Engineer: The surface to be covered spans a helix, a loop and a strand of an ABM domain-containing protein from Chloroflexota. The binder is a nanobody, numbered sequentially rather than by an antibody scheme.

Target: MPQINVLFRVKVKAGREDEFYKLAGEMGRSTRAEDEGCITFTYHRHTRDPNDFFLYEQWRDREALQAHLDRLKEVYGPVSEGDFLPASLMDFWDDVQVDMYNVVD

Starting binder: QVQLVESGGGSVQAGGSLRLSCAASGRTDDILVMAWFRQAPGKERENVAVIFVLTGGTYYAESVKGRFTISRDNAKNTVYLQMNSLKPEDTAVYYCAAKDNITLRNGVLEVYDYWGQGTQVTVSS

Analyst: The binder's CDR2 meets the helix and the loop around target Phe84, while CDR3 pairs with the strand around target Val96. All structures and outcomes here are computed, not measured, so real binding may differ.

Engineer: In the first round, is L54M+T103V+L104M a better, worse or equivalent binder?

Analyst: Better, by prediction, so it becomes the current lead. Binder Met54 extends leucine's packing on target Leu69 to Arg62, Leu65 and Gln66. Binder Val103 settles against target Gln97, which threonine only grazed. Binder Met104 stops packing on target Val96 but keeps its backbone bond there and its Phe84 contact. Closer packing may help, though no single change can claim credit.

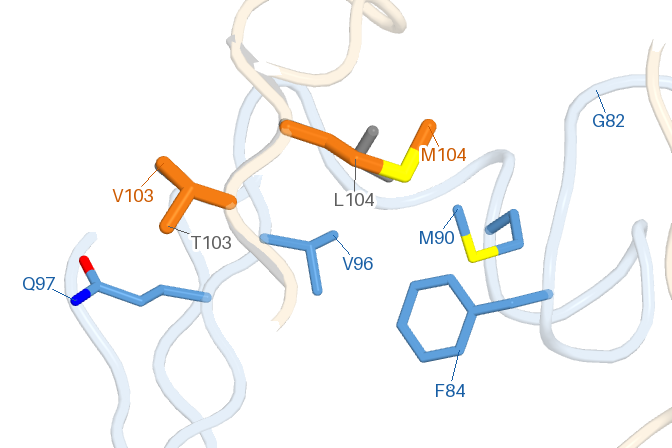
L104M and T103V near target Phe84, Met90, Val96 and Gln97, with old side chains gray, new ones orange and target residues blue. These views use one predicted model apiece and draw its polar contacts as dashes; the description keeps to bonds found in a majority of the models.

Engineer: What does F52Y+G107S do to binding?

Analyst: It is predicted to impair it. Binder Tyr52 packs on target Asp83 and Phe84 just as phenylalanine does, and Ser107 makes no lasting contact. CDR3, however, loses its contacts with target Asp94, Gln97 and Asp99, suggesting looser pairing with the strand.

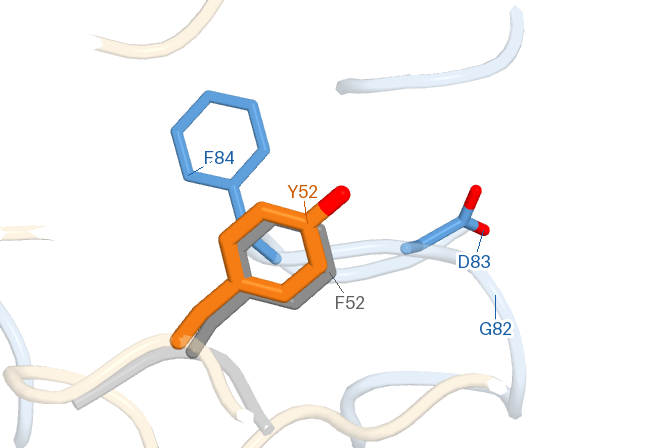
F52Y beside target Gly82, Asp83 and Phe84.

Engineer: Which binds more tightly, K99S+V111N or the current lead?

Analyst: The variant, in the model, and it takes over as lead. Neither binder position steadily touches the target, before or after. Binder Met104 gains packing on target Met90, so CDR3 may sit differently, but direct contacts don't explain the gain.

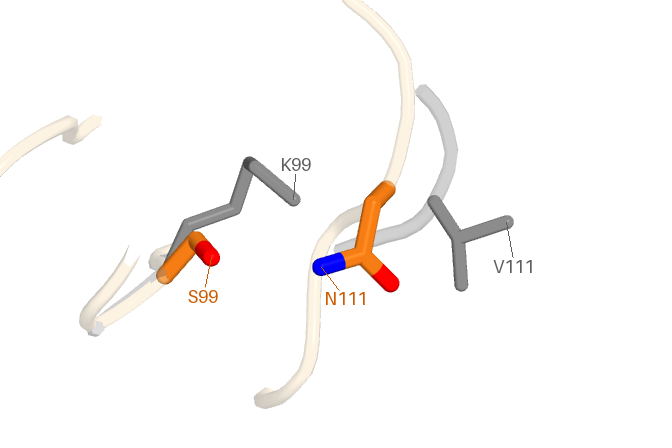
K99S and V111N, with no target residue close enough to draw.

Engineer: Is V53E+M54E+D100L a downgrade?

Analyst: Yes, a predicted downgrade. Binder Glu54 forms a salt bridge with target Arg62 but gives up methionine's packing on Leu65, and charge may be a poor substitute there. Binder Glu53 and Leu100 contribute little or no contact.

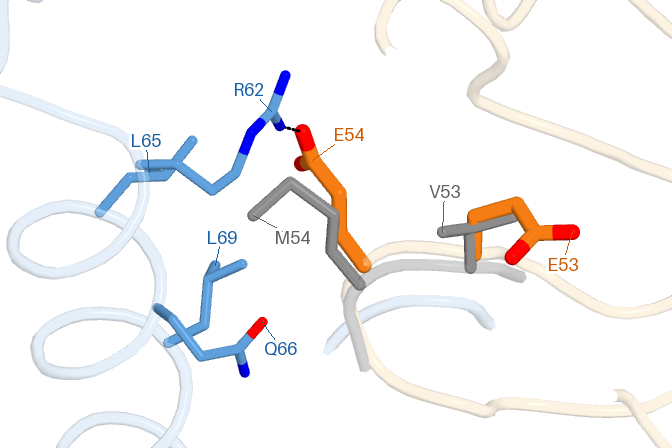
M54E and V53E by target Arg62, Leu65, Gln66 and Leu69.

Engineer: How does M54K+N106H rate?

Analyst: As a worse binder, computationally. Binder Lys54 loses methionine's packing on the helix and brings a positive charge near target Arg62, a likely penalty. Binder His106 preserves asparagine's backbone bonds to target Asp94 and Asp95.

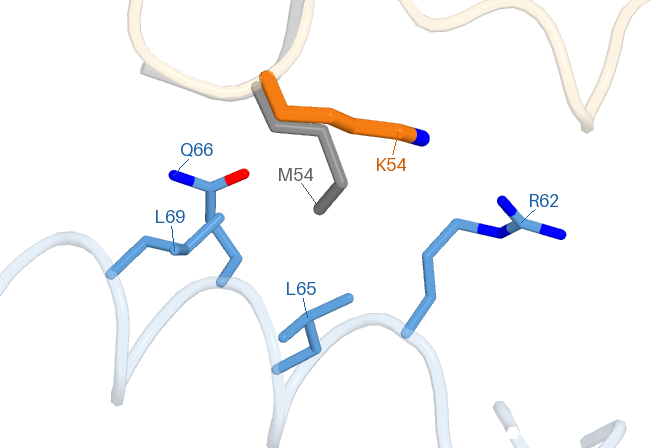
M54K by target Arg62, Leu65, Gln66 and Leu69.

Engineer: What is the effect of T55Y+E110V?

Analyst: It is expected to enhance binding, and both changes join the current lead. Binder Tyr55 gives up threonine's hydrogen bonds to target Lys73 and Phe84, but packs on Leu85 as well as Leu69 and Phe84. The ring plausibly covers this hydrophobic patch better, even though binder Met54 lets go of target Gln66 and Leu69. Binder position 110 has no steady contact either way, though an indirect role remains possible.

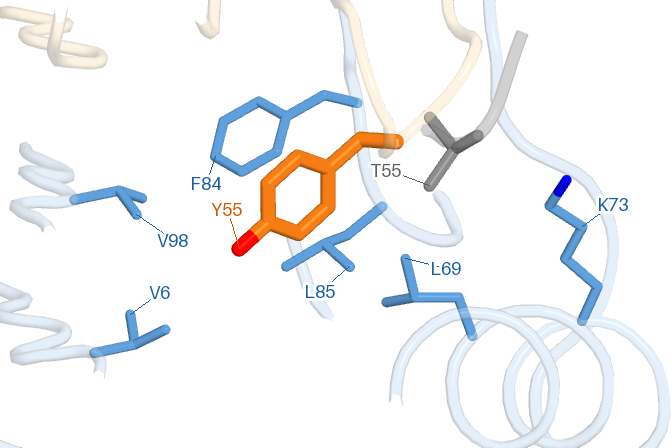
T55Y among target Leu69, Lys73, Phe84 and Leu85.

Engineer: Between F52E+N101K and the current lead, which is tighter?

Analyst: The lead, by a wide predicted margin. Binder Glu52 still touches target Phe84 but loses Asp83, whose negative charge may repel it. Binder Lys101 loses asparagine's hydrogen bond to target Asp99 and forms no salt bridge in return. Bonds to target Glu81, Asp95 and Gln97 also disappear.

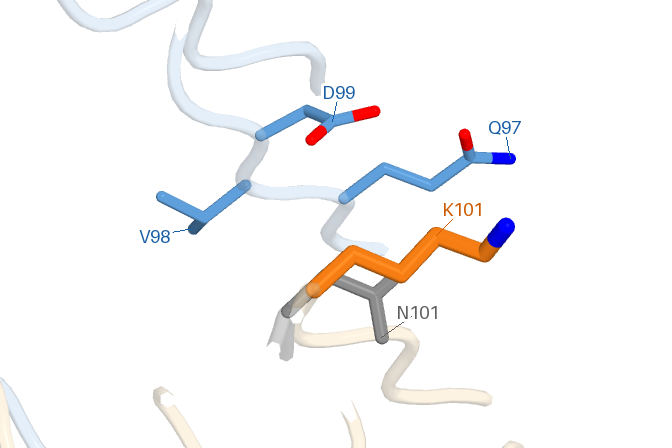
N101K beside target Gln97, Val98 and Asp99.

Engineer: Would L32F+G57S be a step down?

Analyst: Yes, the model ranks it lower. Binder Phe32 adds target Asp99 to leucine's contacts with Val98 and Met100, and binder Ser57 gains a hydrogen bond to the target's Asp83 backbone. Binder Met54 slips off target Leu65, but otherwise the contacts leave the decline unexplained.

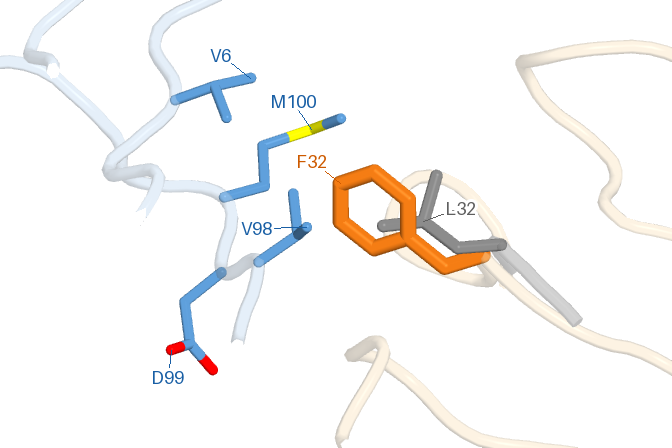
L32F near target Val6, Val98, Asp99 and Met100.

Engineer: Is V53Y+I102H better, worse or equivalent?

Analyst: Far worse, by prediction. Binder His102 keeps the backbone bond to target Val98 but loses isoleucine's packing on Phe84 and Val98. A polar ring probably suits that greasy spot poorly. Binder Tyr53, like valine, only brushes target Arg62.

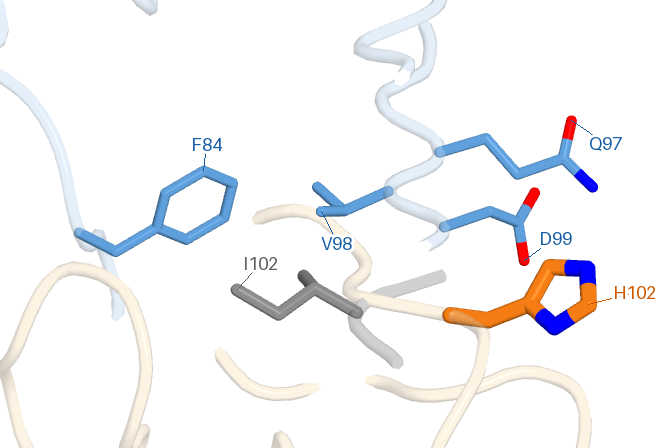
I102H near target Phe84, Gln97, Val98 and Asp99.

Engineer: What happens to binding with M104P+R105K+N106H?

Analyst: It is predicted to weaken sharply. Proline has no backbone NH to donate, and binder Pro104 loses the bond to target Val96 along with packing on Phe84 and Met90, touching Gln97 instead. Binder Lys105 and His106 come away from target Asp94, Asp95 and Gln97. Since His106 keeps its bonds in the M54K+N106H variant, proline is the likelier disruptor.

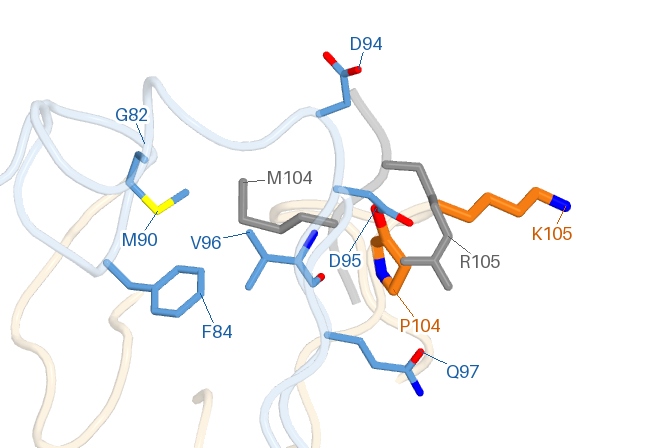
M104P and R105K near target Phe84, Met90 and the strand from Asp94 to Gln97.

Engineer: Which holds more tightly, M54Y+M104L+R105F or the current lead?

Analyst: The lead is modelled as much tighter. Binder Tyr54 trades packing on target Leu65 and Met100 for packing and a hydrogen bond with Arg62. Binder Leu104 touches target Val96 instead of Met90, and binder Phe105 stays on target Asp95 but cannot make arginine's hydrogen bond to Gln97. Any of these losses could matter.

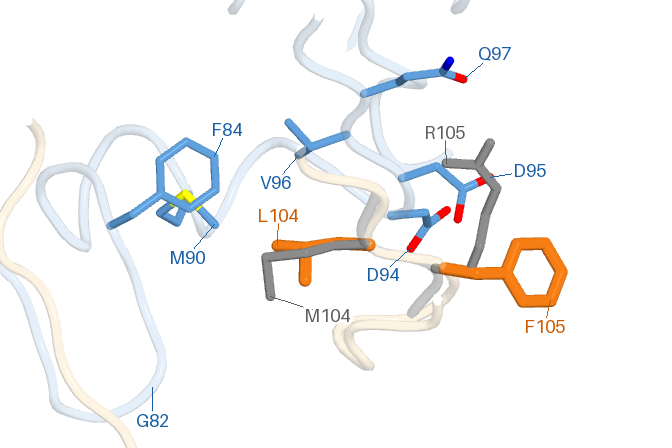
M104L and R105F near target Phe84, Met90, Asp95, Val96 and Gln97.

Engineer: Should F52A+Y55L count as a downgrade?

Analyst: Yes, a large one in the prediction. Binder Ala52 loses target Asp83 and scarcely reaches Phe84. Binder Leu55 keeps target Leu69 and Leu85 but also leaves Phe84. Removing both rings probably uncovers too much of that side chain.

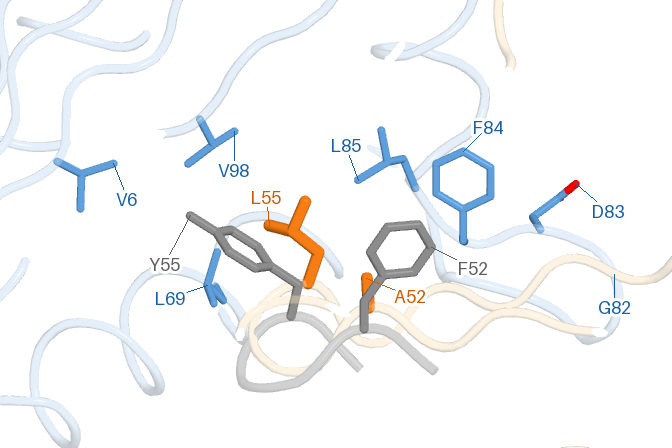
Y55L and F52A near target Leu69, Asp83, Phe84 and Leu85.

Engineer: What is the verdict on G57K+M104F?

Analyst: A much worse predicted binder. Binder Lys57 packs on target Val79 and Phe84 where glycine makes little contact, but neighboring Thr58 loses its backbone bond to target Gly82. The added bulk may displace CDR2. Binder Phe104 keeps target Phe84 and swaps Met90 packing for Val96.

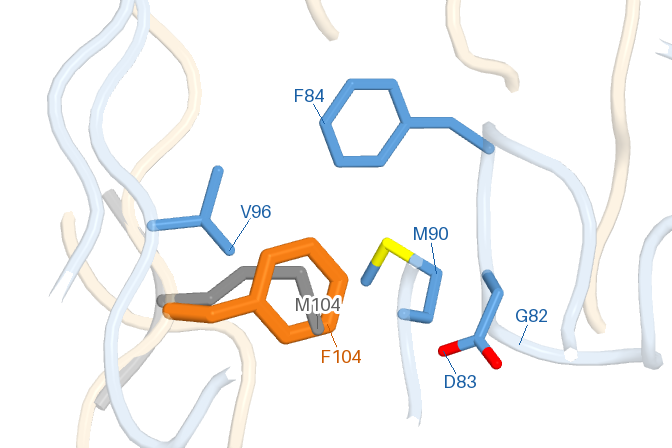
M104F near target Phe84, Met90 and Val96.

Engineer: How does L32Q+I102Y affect binding?

Analyst: It is expected to impair it severely. Binder Gln32 keeps target Met100 but loses Val98. Binder Tyr102 adds target Val96 to isoleucine's contacts, yet binder Met104 leaves target Phe84 and binder Phe52 leaves target Asp83. The larger ring may crowd its neighbors.

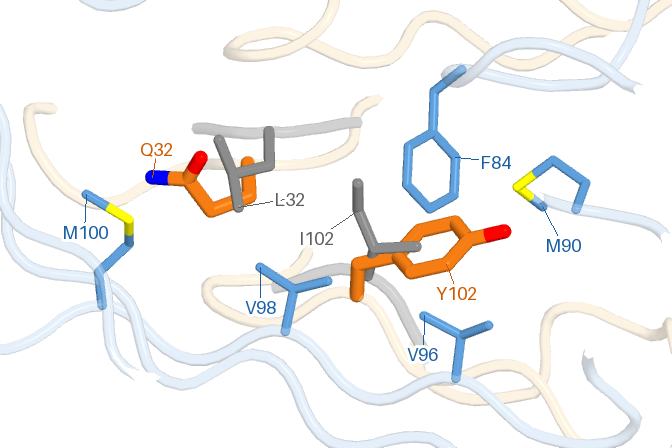
I102Y and L32Q near target Phe84, Val96, Val98 and Met100.

Engineer: Does M54I+V103S or the current lead bind more tightly?

Analyst: Neither; they look equivalent in the model, and the lead stays. Binder Ile54 keeps target Leu65 and exchanges Met100 for Arg62. Binder Ser103 hydrogen-bonds to target Gln97 where valine packs, while binder Asn101 loses target Asp99. These trades may roughly cancel.

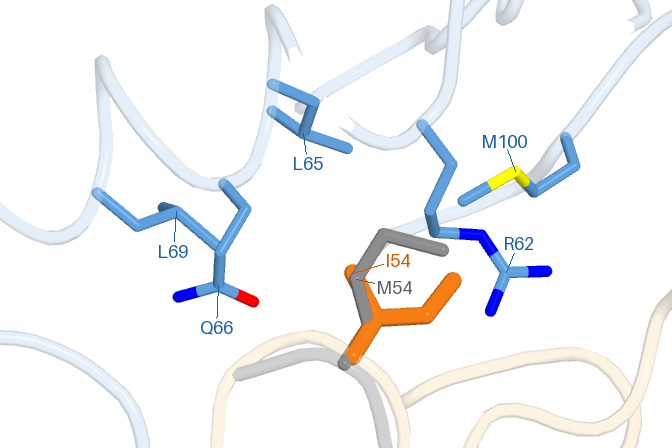
M54I near target Arg62, Leu65 and Met100.

Engineer: Is T58P+N101F a step backward?

Analyst: Yes, a steep predicted drop. Binder Pro58 loses threonine's backbone bond to target Gly82, as fits a residue without an NH. Binder Phe101 rests on target Asp99 without asparagine's hydrogen bond, and CDR3 bonds to target Asp95 and Gln97 also go. Both loops seem less well anchored.

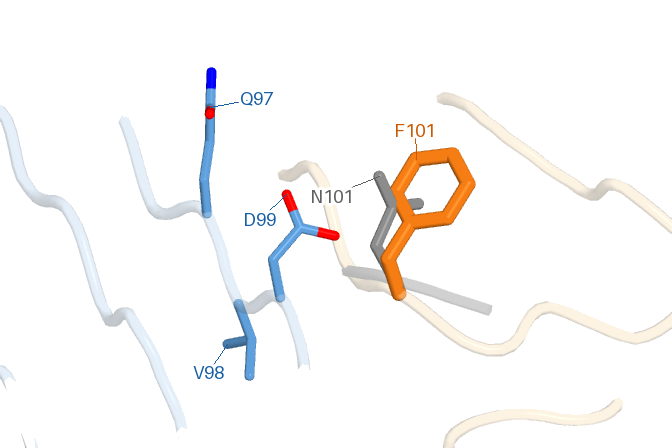
N101F beside target Gln97, Val98 and Asp99.

Engineer: Does L32F+Y55F+G57D come out better, worse or equivalent?

Analyst: Far worse, as computed. Binder Phe32 and Phe55 retain their predecessors' packing partners. Binder Asp57 gains a salt bridge with target Lys73 and packs on Val79 and Phe84, but binder Thr58 loses its bond to target Gly82, as with Lys57. That repetition suggests little room at position 57. Binder Met54 also leaves target Leu65.

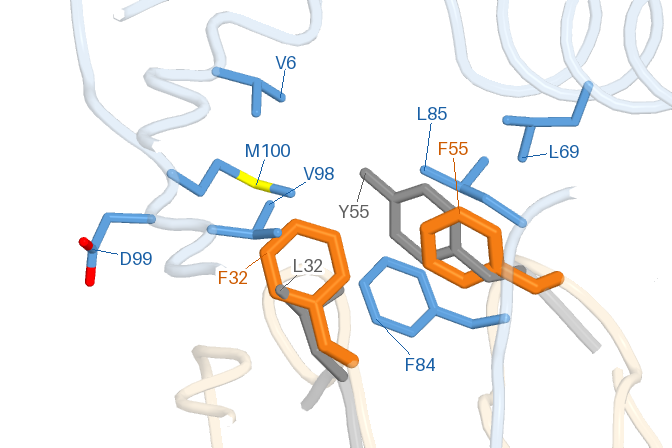
Y55F and L32F near target Leu69, Phe84, Leu85, Val98 and Met100.

Engineer: What does Y59R+I102V+G107A do?

Analyst: It reduces predicted binding. Binder Arg59 adds a hydrogen bond to the target's Gly82 backbone, binder Val102 keeps target Phe84 and Val98, and binder Ala107 remains marginal to target Asp94. Binder Phe52 loses target Asp83. The smaller valine may fill its space less well, but the contacts offer no clear cause.

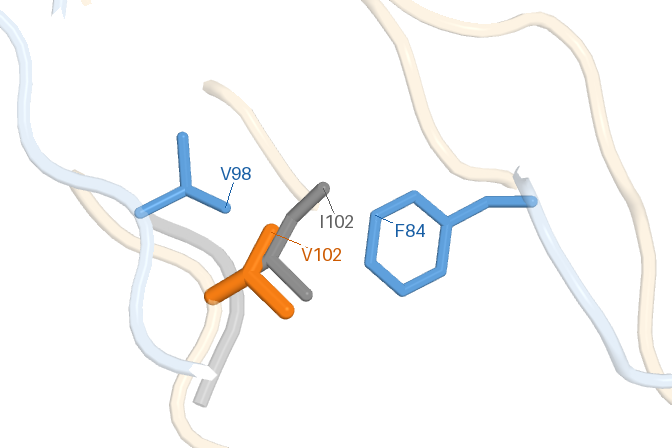
I102V beside target Phe84 and Val98.

Engineer: Which design is best overall?

Analyst: The one carrying L54M+T55Y+K99S+T103V+L104M+E110V+V111N. It is predicted to bind far better than the start, with a confidently modelled interface.

Final binder: QVQLVESGGGSVQAGGSLRLSCAASGRTDDILVMAWFRQAPGKERENVAVIFVMYGGTYYAESVKGRFTISRDNAKNTVYLQMNSLKPEDTAVYYCAASDNIVMRNGVLVNYDYWGQGTQVTVSS

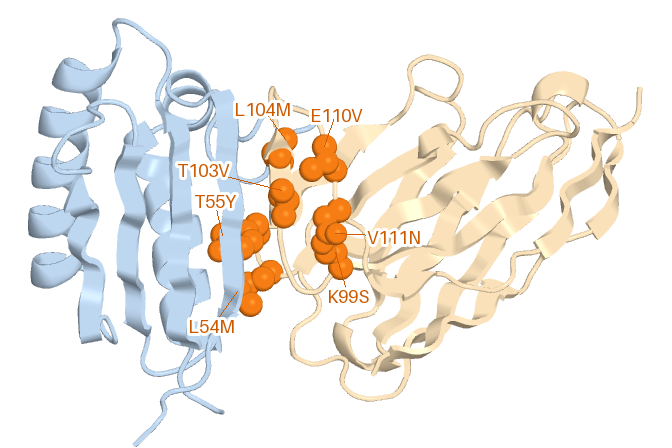
The whole final complex, with the target pale blue, the binder pale orange and side chains that differ from the start as orange spheres.

Engineer: What does this target want from a binder?

Analyst: The predictions favor hydrophobic cover around target Phe84, supplied by binder Phe52, Tyr55, Ile102 and Met104, with Met104 also reaching target Met90. They favor a flexible or branched nonpolar side chain at binder position 54, methionine or isoleucine, against target Leu65, and leucine at binder position 32 against target Val98 and Met100.

Backbone bonds hold this packing in place: binder positions 102, 104 and 106 pair with target Val98, Val96 and Asp94, and binder Thr58 with target Gly82. Binder Asn101 and Arg105 add hydrogen bonds to target Asp99 and Gln97, and binder Lys65 forms a salt bridge with target Glu81.

On the binder, the predictions discourage proline at 58 or 104, charge at 52 or 54, rings at 102, and replacing Gly57. A new salt bridge does not appear to repay lost packing or backbone bonds. Because the changes come in groups, each preference for a single position remains an inference.